Student: The target is a bacterial DUF86 domain-containing protein.

Target sequence: MIDPELVARKAGLIEKDLIVLGEALKKQATPQLDAPAQALFERLLERMIGRMIDINFHLITESGRPAPKDYHESFVELGRMSILEPTFAKHISVSAGLRNRIAHEYDEIDPAKLLEAARDAVKDIPNYLKQVLEHTSST

Starting minibinder: RLTARESLREGFRAKGPLMAEVGELALRAFQARRGAPVSEGVADFVEALRRRGIRPSPEAADVLMPLLRVFRYSEEEQEEAQEAFKEVLRRQ

This is the structural model for those sequences.
């Protein structure tokens, strides 16, 4: 069965990382990232996106539906379930590709693209959390 | 209506036959180690992969995330399992 307290706990952990990410972005004056800054942004993004994917799979598998074939489809499926607005679900689903690149690759991600993703995350992830938490509080 | 484990199996099958086999090996490892430290399930899963000639991969690690939730491991246990498997990947 869906566990609303599990979802709330993971959302809280994501919110803590969003605060750290937002603070780090305010301090980042240039597109040049030194190695510690690159590592911080990669770690925060990988962890937040991973926790969103875990929430997605929890909601899908505990609803009696087939699990999505990949992390990208986990977001799209929440759109089909009306947990996320469908256009937004497709928009945020690109974060699965970013997480996979961070988690699976040995090479650095282009710093400009990493910063762009971080800026998108501070805008998009709060909306994801709002919609997911509204769903779990009303069910 | 599918149970959570049936749901996972359908997802593994949808990724193709290799990942269906990987998913079944993971399910066996964690079913057999129910109640044991999560690291023992990870070790069994890695050994099962190697015995079948399947090199542990980031895609195989990604099987663990939804599976450990279905087996109701704690957040701390999930983090432990993820770190253990990442260490396996780093050594390769």
């Amino acid at each position: 069965m869906i566990d609303p307290e599990l979802v709330a706990r993971k959302a809280g952990l994501i919110e803590k990382d969003l605060i750290v990410l937002g603070e780090a972005l305010k301090k980042q004056a240039t597109p040049q990232l030194d190695a510690p800054a690159q590592a911080l942004f990669e770690r925060l993004l990988e962890r937040m996106i991973g926790r969103m994917i875990d929430i997605n799979f929890h909601l899908i598998t505990e609803s009696g539906r087939p699990a999505p074939k990949d992390y990208h489809e986990s977001f799209v499926e929440l759109g089909r379930m009306s947990i996320l607005e469908p256009t937004f679900a497709k928009h945020i689903s690109v974060s699965a590709g970013l997480r996979n690149r961070i988690a699976h690759e040995y090479d650095e991600i282009d710093p400009a693209k990493l910063l762009e993703a971080a800026r998108d995350a501070v805008k998009d992830i709060p909306n994801y959390l709002k919609q997911v938490l509204e769903h779990t509080s009303s069910t | 209506r599918l149970t959570a484990r049936e749901s996972l199996r359908e997802g593994f099958r949808a990724k193709g036959p290799l990942m269906a086999e990987v998913g079944e090996l993971a399910l066996r490892a964690f079913q057999a180690r129910r109640g044991a430290p999560v690291s023992e399930g990870v070790a069994d899963f890695v050994e099962a992969l190697r015995r079948r000639g399947i090199r542990p991969s980031p895609e195989a690690a990604d099987v663990l995330m939804p599976l450990l939730r279905v087996f109701r491991y704690s957040e701390e246990e999930q983090e432990e399992a993820q770190e253990a498997f990442k260490e396996v990947l780093r050594r390769q």

Every structure and outcome here comes from computation, and nothing has been measured.

What does Met65→Lys do to the binder?

Tutor: Met65, in helix 4, rests against the target's Ile53, Asp54 and Tyr71. The substitution is predicted to be strongly deleterious. No reliable binding arrangement emerges, probably because a charged tip suits this partly hydrophobic patch poorly, even with the target's Asp54 nearby.

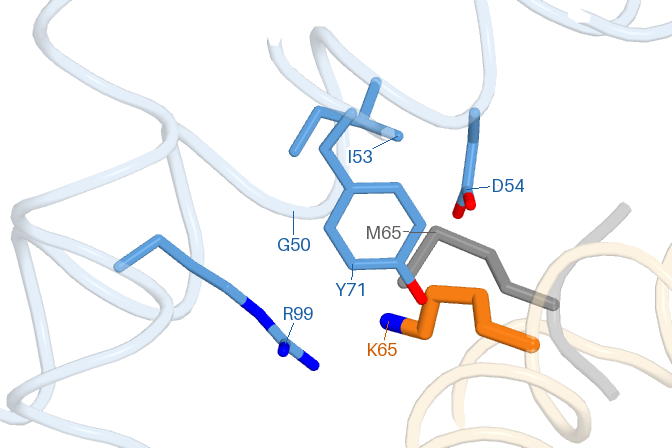
Met65→Lys near the target's Ile53, Asp54 and Tyr71, with the old side chain gray, the new one orange and target residues blue. Only one of the repeated predictions is pictured each time, with dashes for its possible hydrogen bonds; a bond that most other predictions lack is treated as absent in the text.

Student: What about Leu2→Asp, in the binder's opening loop?

Tutor: Leu2 lies against the target's Gly64 and Pro66, and its backbone hydrogen-bonds to that of Gly64. Computed binding drops sharply. The complex becomes uncertain, which suggests that a short, charged side chain cannot replace leucine's nonpolar cover over this target loop.

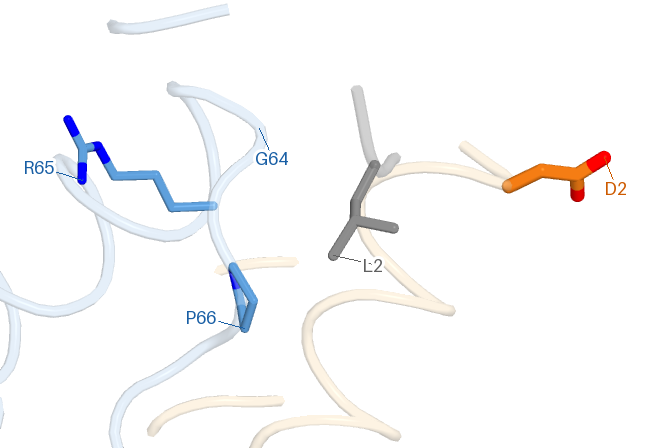
Leu2→Asp laid onto the earlier pose, beside the target's Gly64, Arg65 and Pro66.

Student: And if the step is Met65→Gln?

Tutor: The incumbent, our best design so far, is still the starting sequence, with methionine against the target's Ile53, Asp54 and Tyr71. The variant ranks worse. Glutamine only grazes Tyr71; it has similar reach, but its amide presumably prefers water to this surface.

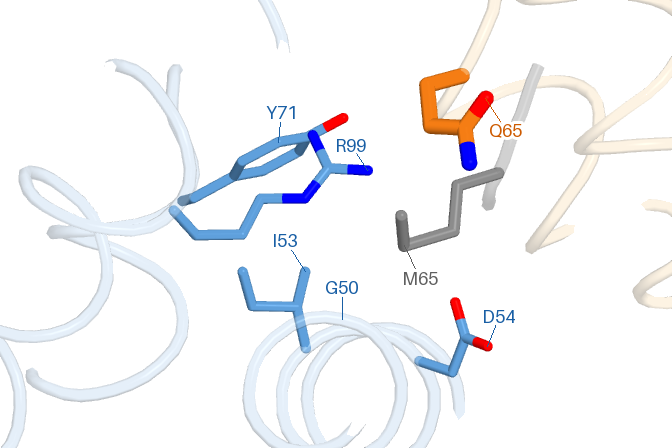
Met65→Gln with the target's Ile53, Asp54 and Tyr71.

Student: How does Ser7→Val fare in binder helix 1?

Tutor: Ser7 sits against the target's Thr61 and Pro66, hydrogen-bonds to the backbone of Arg65 and Ala67, and makes a backbone-to-backbone bond with Ala67. Valine is far inferior by the score. It yields no dependable pose. It lacks the hydroxyl, and its branching may crowd the target loop.

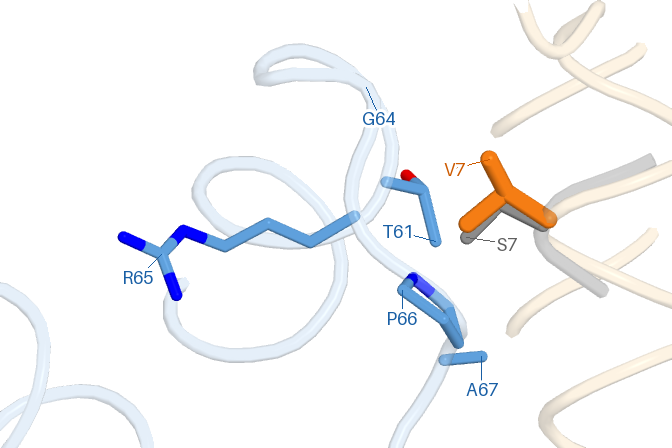
Ser7→Val laid onto the earlier pose, beside the target's Thr61, Arg65, Pro66 and Ala67.

Student: What happens with Glu59→Thr?

Tutor: Glu59 is in binder helix 4 and has no lasting contact with the target. The step is predicted to be neutral and is not kept. Threonine also stays clear, which probably explains the tolerance. Elsewhere, binder Arg72 gains a salt bridge to target Glu62, while binder Arg69 approaches the like-charged target Arg99.

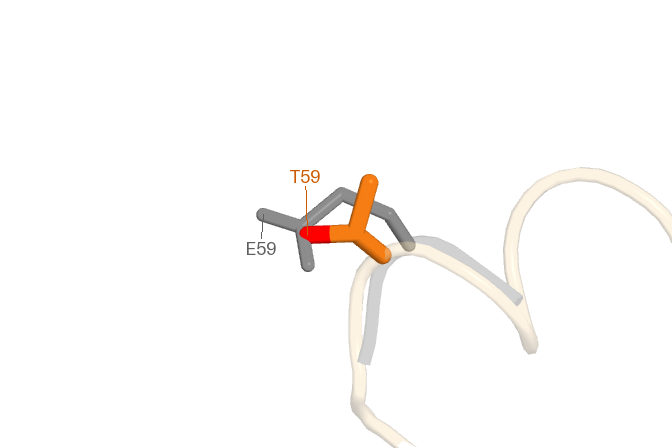
Glu59→Thr with the old binder laid onto the new pose and no target residue near enough to draw.

Student: Further along that helix, what about Val70→Thr?

Tutor: Val70 just brushes the target's Thr61. With threonine, computed binding goes down. The new residue actually sits more firmly against Thr61, so the contacts do not explain the loss. Placing a hydroxyl where a methyl was may carry a cost.

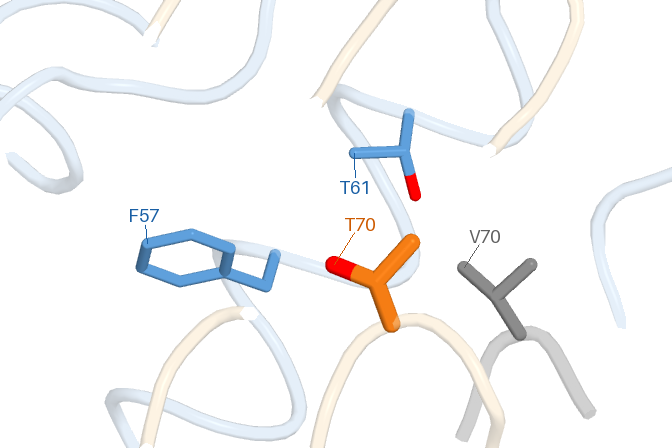
Val70→Thr with the target's Phe57 and Thr61.

Student: How does Met65→Asn compare with the incumbent?

Tutor: It replaces the methionine lying on the target's Ile53, Asp54 and Tyr71, and proves inferior by the score. Asparagine makes only glancing contact with target Tyr71 and Arg99. It seems too short and polar to cover the patch.

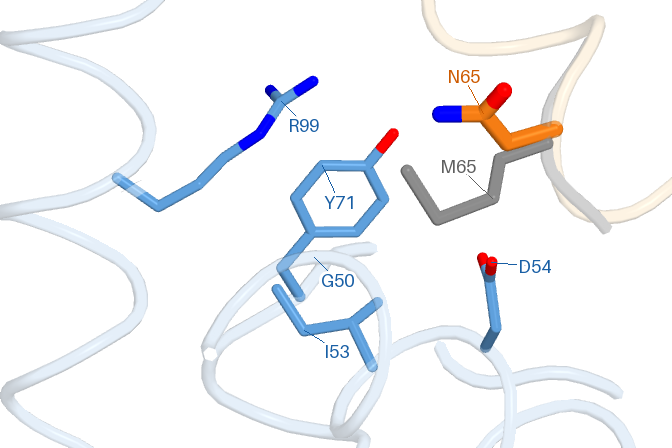
Met65→Asn with the target's Ile53, Asp54, Tyr71 and Arg99.

Student: What does Glu75→Leu do in binder helix 5?

Tutor: Glu75 forms salt bridges with the target's Lys10 and Arg51 and touches Leu13, though it also lies near the like-charged Asp54. Leucine ranks far worse. The binder has no convincing placement, plausibly because leucine gives up the salt bridges and offers too little in return.

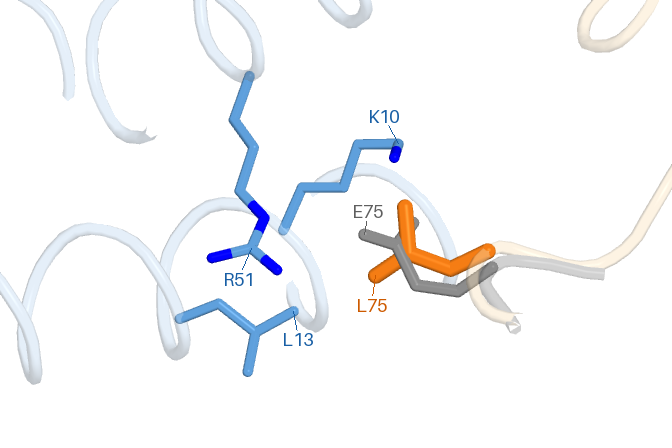
Glu75→Leu laid onto the earlier pose, near the target's Lys10, Leu13 and Arg51.

Student: And Met65→Ile?

Tutor: Here isoleucine takes over methionine's place by the target's Ile53, Asp54 and Tyr71. Computed binding falls steeply, and no trustworthy pose remains. Hydrophobicity alone is evidently insufficient. Taken together, the substitutions here suggest that this arrangement needs a long, flexible, unbranched and nonpolar side chain.

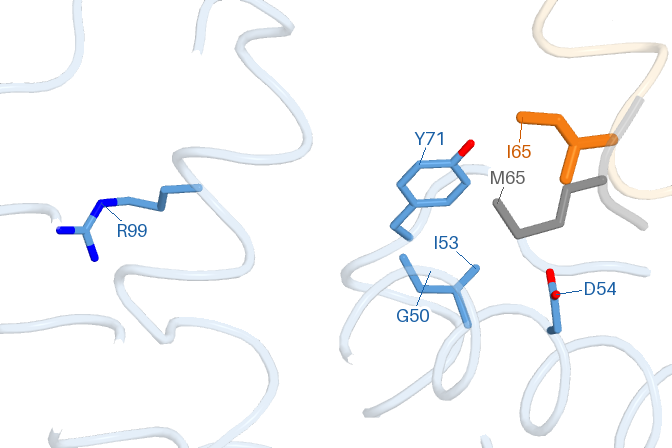
Met65→Ile with the target's Ile53, Asp54 and Tyr71.

Student: What comes of Leu2→Lys?

Tutor: Binder Leu2 covers the target's Gly64 and Pro66, with a backbone bond to Gly64. The substitution is predicted to be severely deleterious. Lysine still touches Gly64 but loses that bond and the Pro66 contact, and binder Ser7 loses a hydrogen bond to target Ala67. Since either charge fares badly, leucine's nonpolar character probably matters.

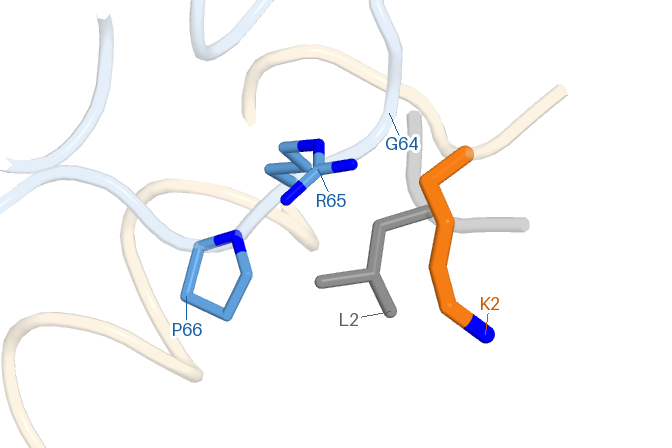
Leu2→Lys beside the target's Gly64, Arg65 and Pro66.

Student: How about Ser7→Ala?

Tutor: The binder's serine nestles against target Thr61 and Pro66 and bonds to the backbone at Arg65 and Ala67. Alanine ranks worse. It keeps the packing and the backbone-to-backbone bond, but the hydroxyl's bonds vanish. That likely outweighs gains elsewhere, such as binder Lys86 bonding to the backbone of target Ala103.

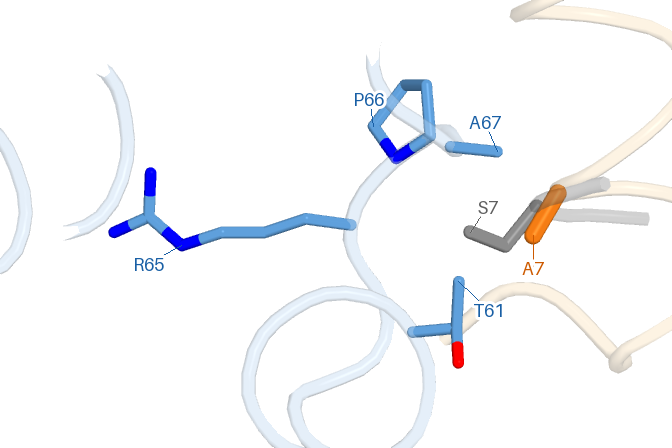
Ser7→Ala with the target's Thr61, Arg65, Pro66 and Ala67.

Student: What is the prediction for Arg72→Asn?

Tutor: Arg72 sits in the binder loop between helices 4 and 5, with no consistent target contact. The variant is inferior by the score. Asparagine lightly touches target Leu6, which does not account for the result. Arginine did reach target Glu62 in other variants, so its length and charge may be useful.

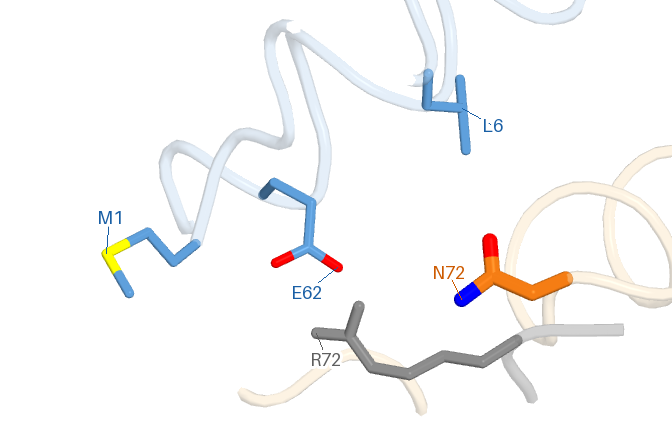
Arg72→Asn with the target's Met1, Leu6 and Glu62.

Student: At the binder's very beginning, what does Arg1→Val do?

Tutor: Arg1 hydrogen-bonds to the backbone of target Glu62. Computed binding declines with this step. Valine merely skims target Gly64, and its short side chain has no hydrogen-bond donor, so losing that link is the likely cause.

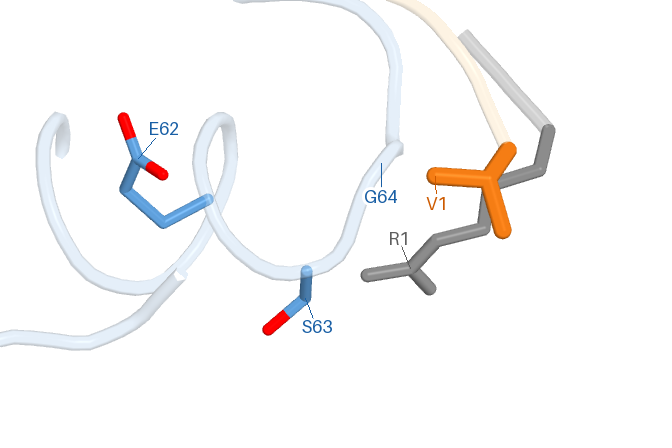
Arg1→Val with the target's Glu62, Ser63 and Gly64.

Student: What happens with Glu75→Trp?

Tutor: Binder Glu75 pairs with the target's Lys10 and Arg51, touches Leu13 and sits close to Asp54. Tryptophan is predicted to be beneficial, and this design becomes the incumbent. The pose shifts, placing the ring against target Arg43, Glu46, Arg47, Gly50 and Arg51. Glycine probably leaves room for a broad ring, while the arginines offer long stems and charged groups that suit an aromatic face. Leucine could not supply such a surface.

In the new pose, binder Glu76 takes up a salt bridge with target Arg51, and binder Arg72 meets target Leu6 and Glu62. Binder Ser7 loses a bond to target Ala67, however, and binder Lys15 stops packing against target Lys69.

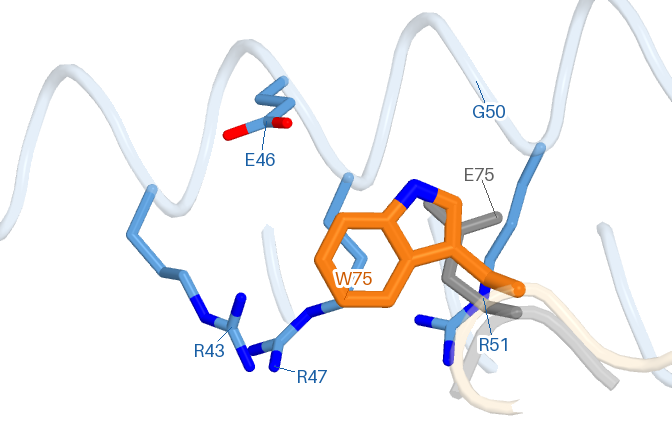
Glu75→Trp with the old binder laid onto the new pose, beside the target's Arg43, Glu46, Arg47, Gly50 and Arg51.

Student: With Trp75 in place, what about the binder's Pro66→Met?

Tutor: This proline, in helix 4, leans on target Phe57. The variant is superior by the score and takes over as incumbent. Methionine keeps Phe57 and extends to target Lys69. Binder Val70 now meets Phe57 too, and the contacts just lost by binder Ser7 and Lys15 return. Longer nonpolar reach probably helps, and removing a proline may also relax the helix.

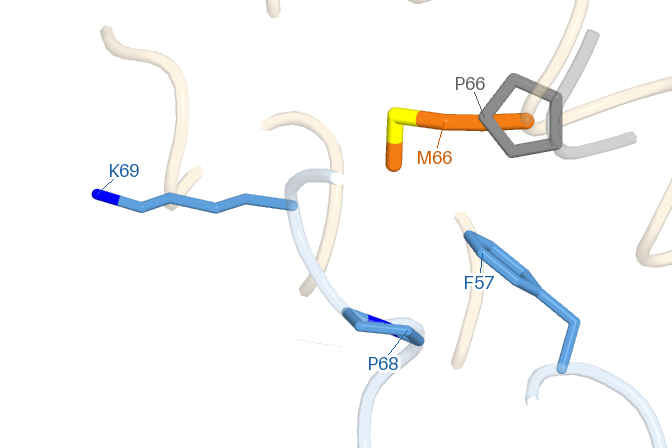
Binder Pro66→Met with the target's Phe57, Pro68 and Lys69.

Student: How does Pro58→Leu fare on that background?

Tutor: Binder Pro58, also in helix 4, now has only a faint contact with target His104. The variant ranks about level, so the incumbent stays. Leucine's contact with His104 is equally faint, suggesting that this position is too peripheral for added hydrophobic bulk to matter.

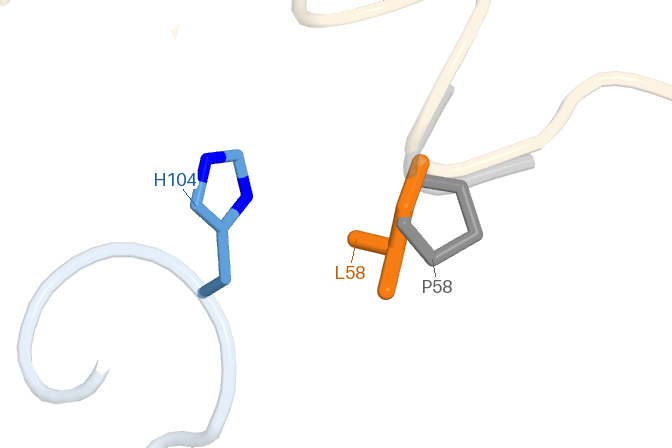
Pro58→Leu beside the target's His104.

Student: And Lys15→Trp, in binder helix 1?

Tutor: Lys15 lies along target Lys69 and hydrogen-bonds to its backbone. The step is predicted to be deleterious. Tryptophan retains both interactions, and binder Arg69 gains contact with target Tyr71. But binder Ser7 loses a bond to target Ala67, Val70 leaves target Phe57, and Trp75 leaves target Arg51. The bulky ring may nudge the whole binder out of its fit.

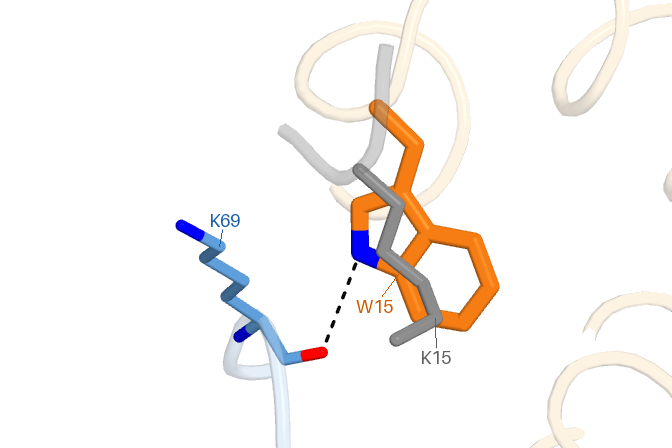
Lys15→Trp beside the target's Lys69.

Student: What does Ser7→Arg do?

Tutor: In the incumbent, Ser7 touches target Thr61 and bonds to the backbone of Arg65 and Ala67. Computed binding goes down. Arginine lies against target Thr61, Gly64 and Arg65 and bonds to the Gly64 backbone, while binder Leu2 loses its hold on target Gly64 and Pro66. The long side chain apparently displaces a useful neighbor. Along with valine and alanine, this points to a site suited to a small hydrogen-bond donor.

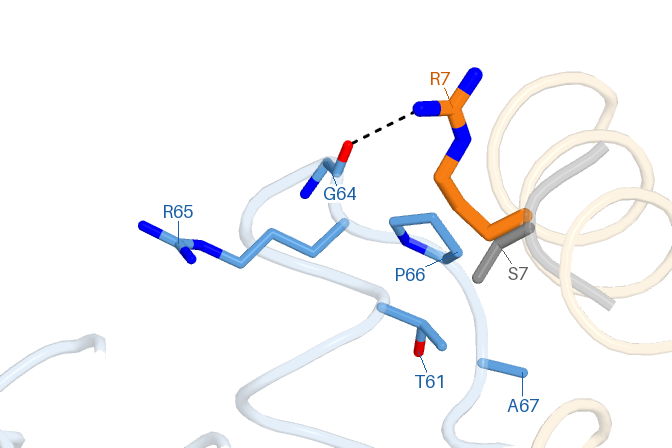
Ser7→Arg with the target's Thr61, Gly64, Arg65, Pro66 and Ala67.

Student: What about Val70→Tyr?

Tutor: Binder Val70 now rests on target Phe57. Tyrosine is predicted to be neutral and is not carried forward. It also rests on Phe57, but binder Met66 loses target Lys69 and binder Lys86 loses target Tyr106. Any benefit from the larger ring may be cancelled by those losses.

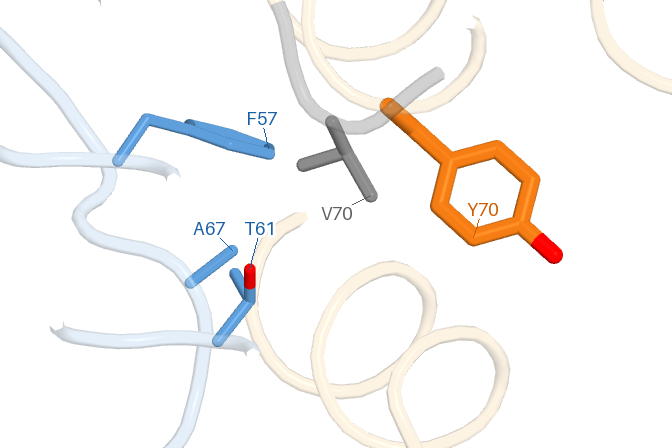
Val70→Tyr with the target's Phe57, Thr61 and Ala67.

Student: Which design comes out best overall?

Tutor: The one carrying Glu75→Trp and Pro66→Met. It ranks far better than the start, and its interface is predicted with confidence.

Final sequence: RLTARESLREGFRAKGPLMAEVGELALRAFQARRGAPVSEGVADFVEALRRRGIRPSPEAADVLMMLLRVFRYSWEEQEEAQEAFKEVLRRQ

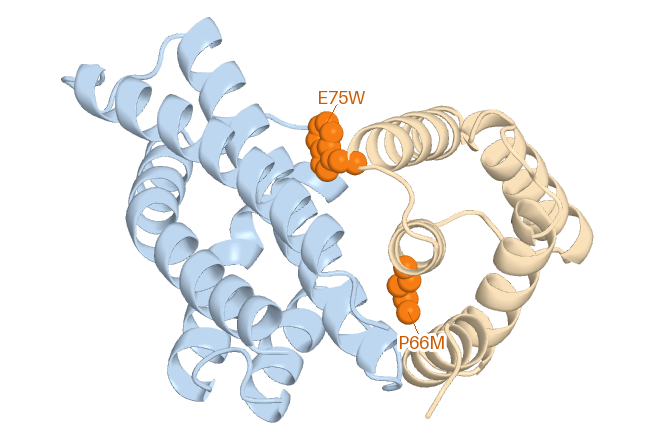
The whole final complex, with the target pale blue, the binder pale orange and the side chains that differ from the start as orange spheres.

Student: So what does this target want from a binder?

Tutor: The predictions favor a broad aromatic ring at binder position 75, over target Gly50 and the surrounding arginines, and a flexible nonpolar residue at binder position 66, against target Phe57 and Lys69. Valine at position 70 adds cover on Phe57, and tyrosine does about as well.

Along the target stretch from Glu62 to Lys69, they favor the binder's original residues: Arg1 and Lys15 for hydrogen bonds to the backbone, nonpolar Leu2 for packing, and small Ser7 for its hydroxyl.

Salt bridges surround these contacts. Binder Arg69 pairs with target Asp54, binder Arg72 with target Asp3 and Glu62, and binder Glu76 and Glu79 with target Arg51 and Arg43, respectively. Of these binder residues, only Arg72 is probed by a substitution. Methionine is also the safest choice at binder position 65, although that evidence comes from the starting pose, and it makes no steady target contact in the final one.

The predictions argue against charge at binder position 2, valine, alanine or arginine at 7, and polar or branched residues at 65. They also disfavor shortening Arg1 or Arg72, threonine at 70, leucine at 75 and tryptophan at 15. Extra bulk appears to pay only where the target has room for it and the neighboring contacts largely survive.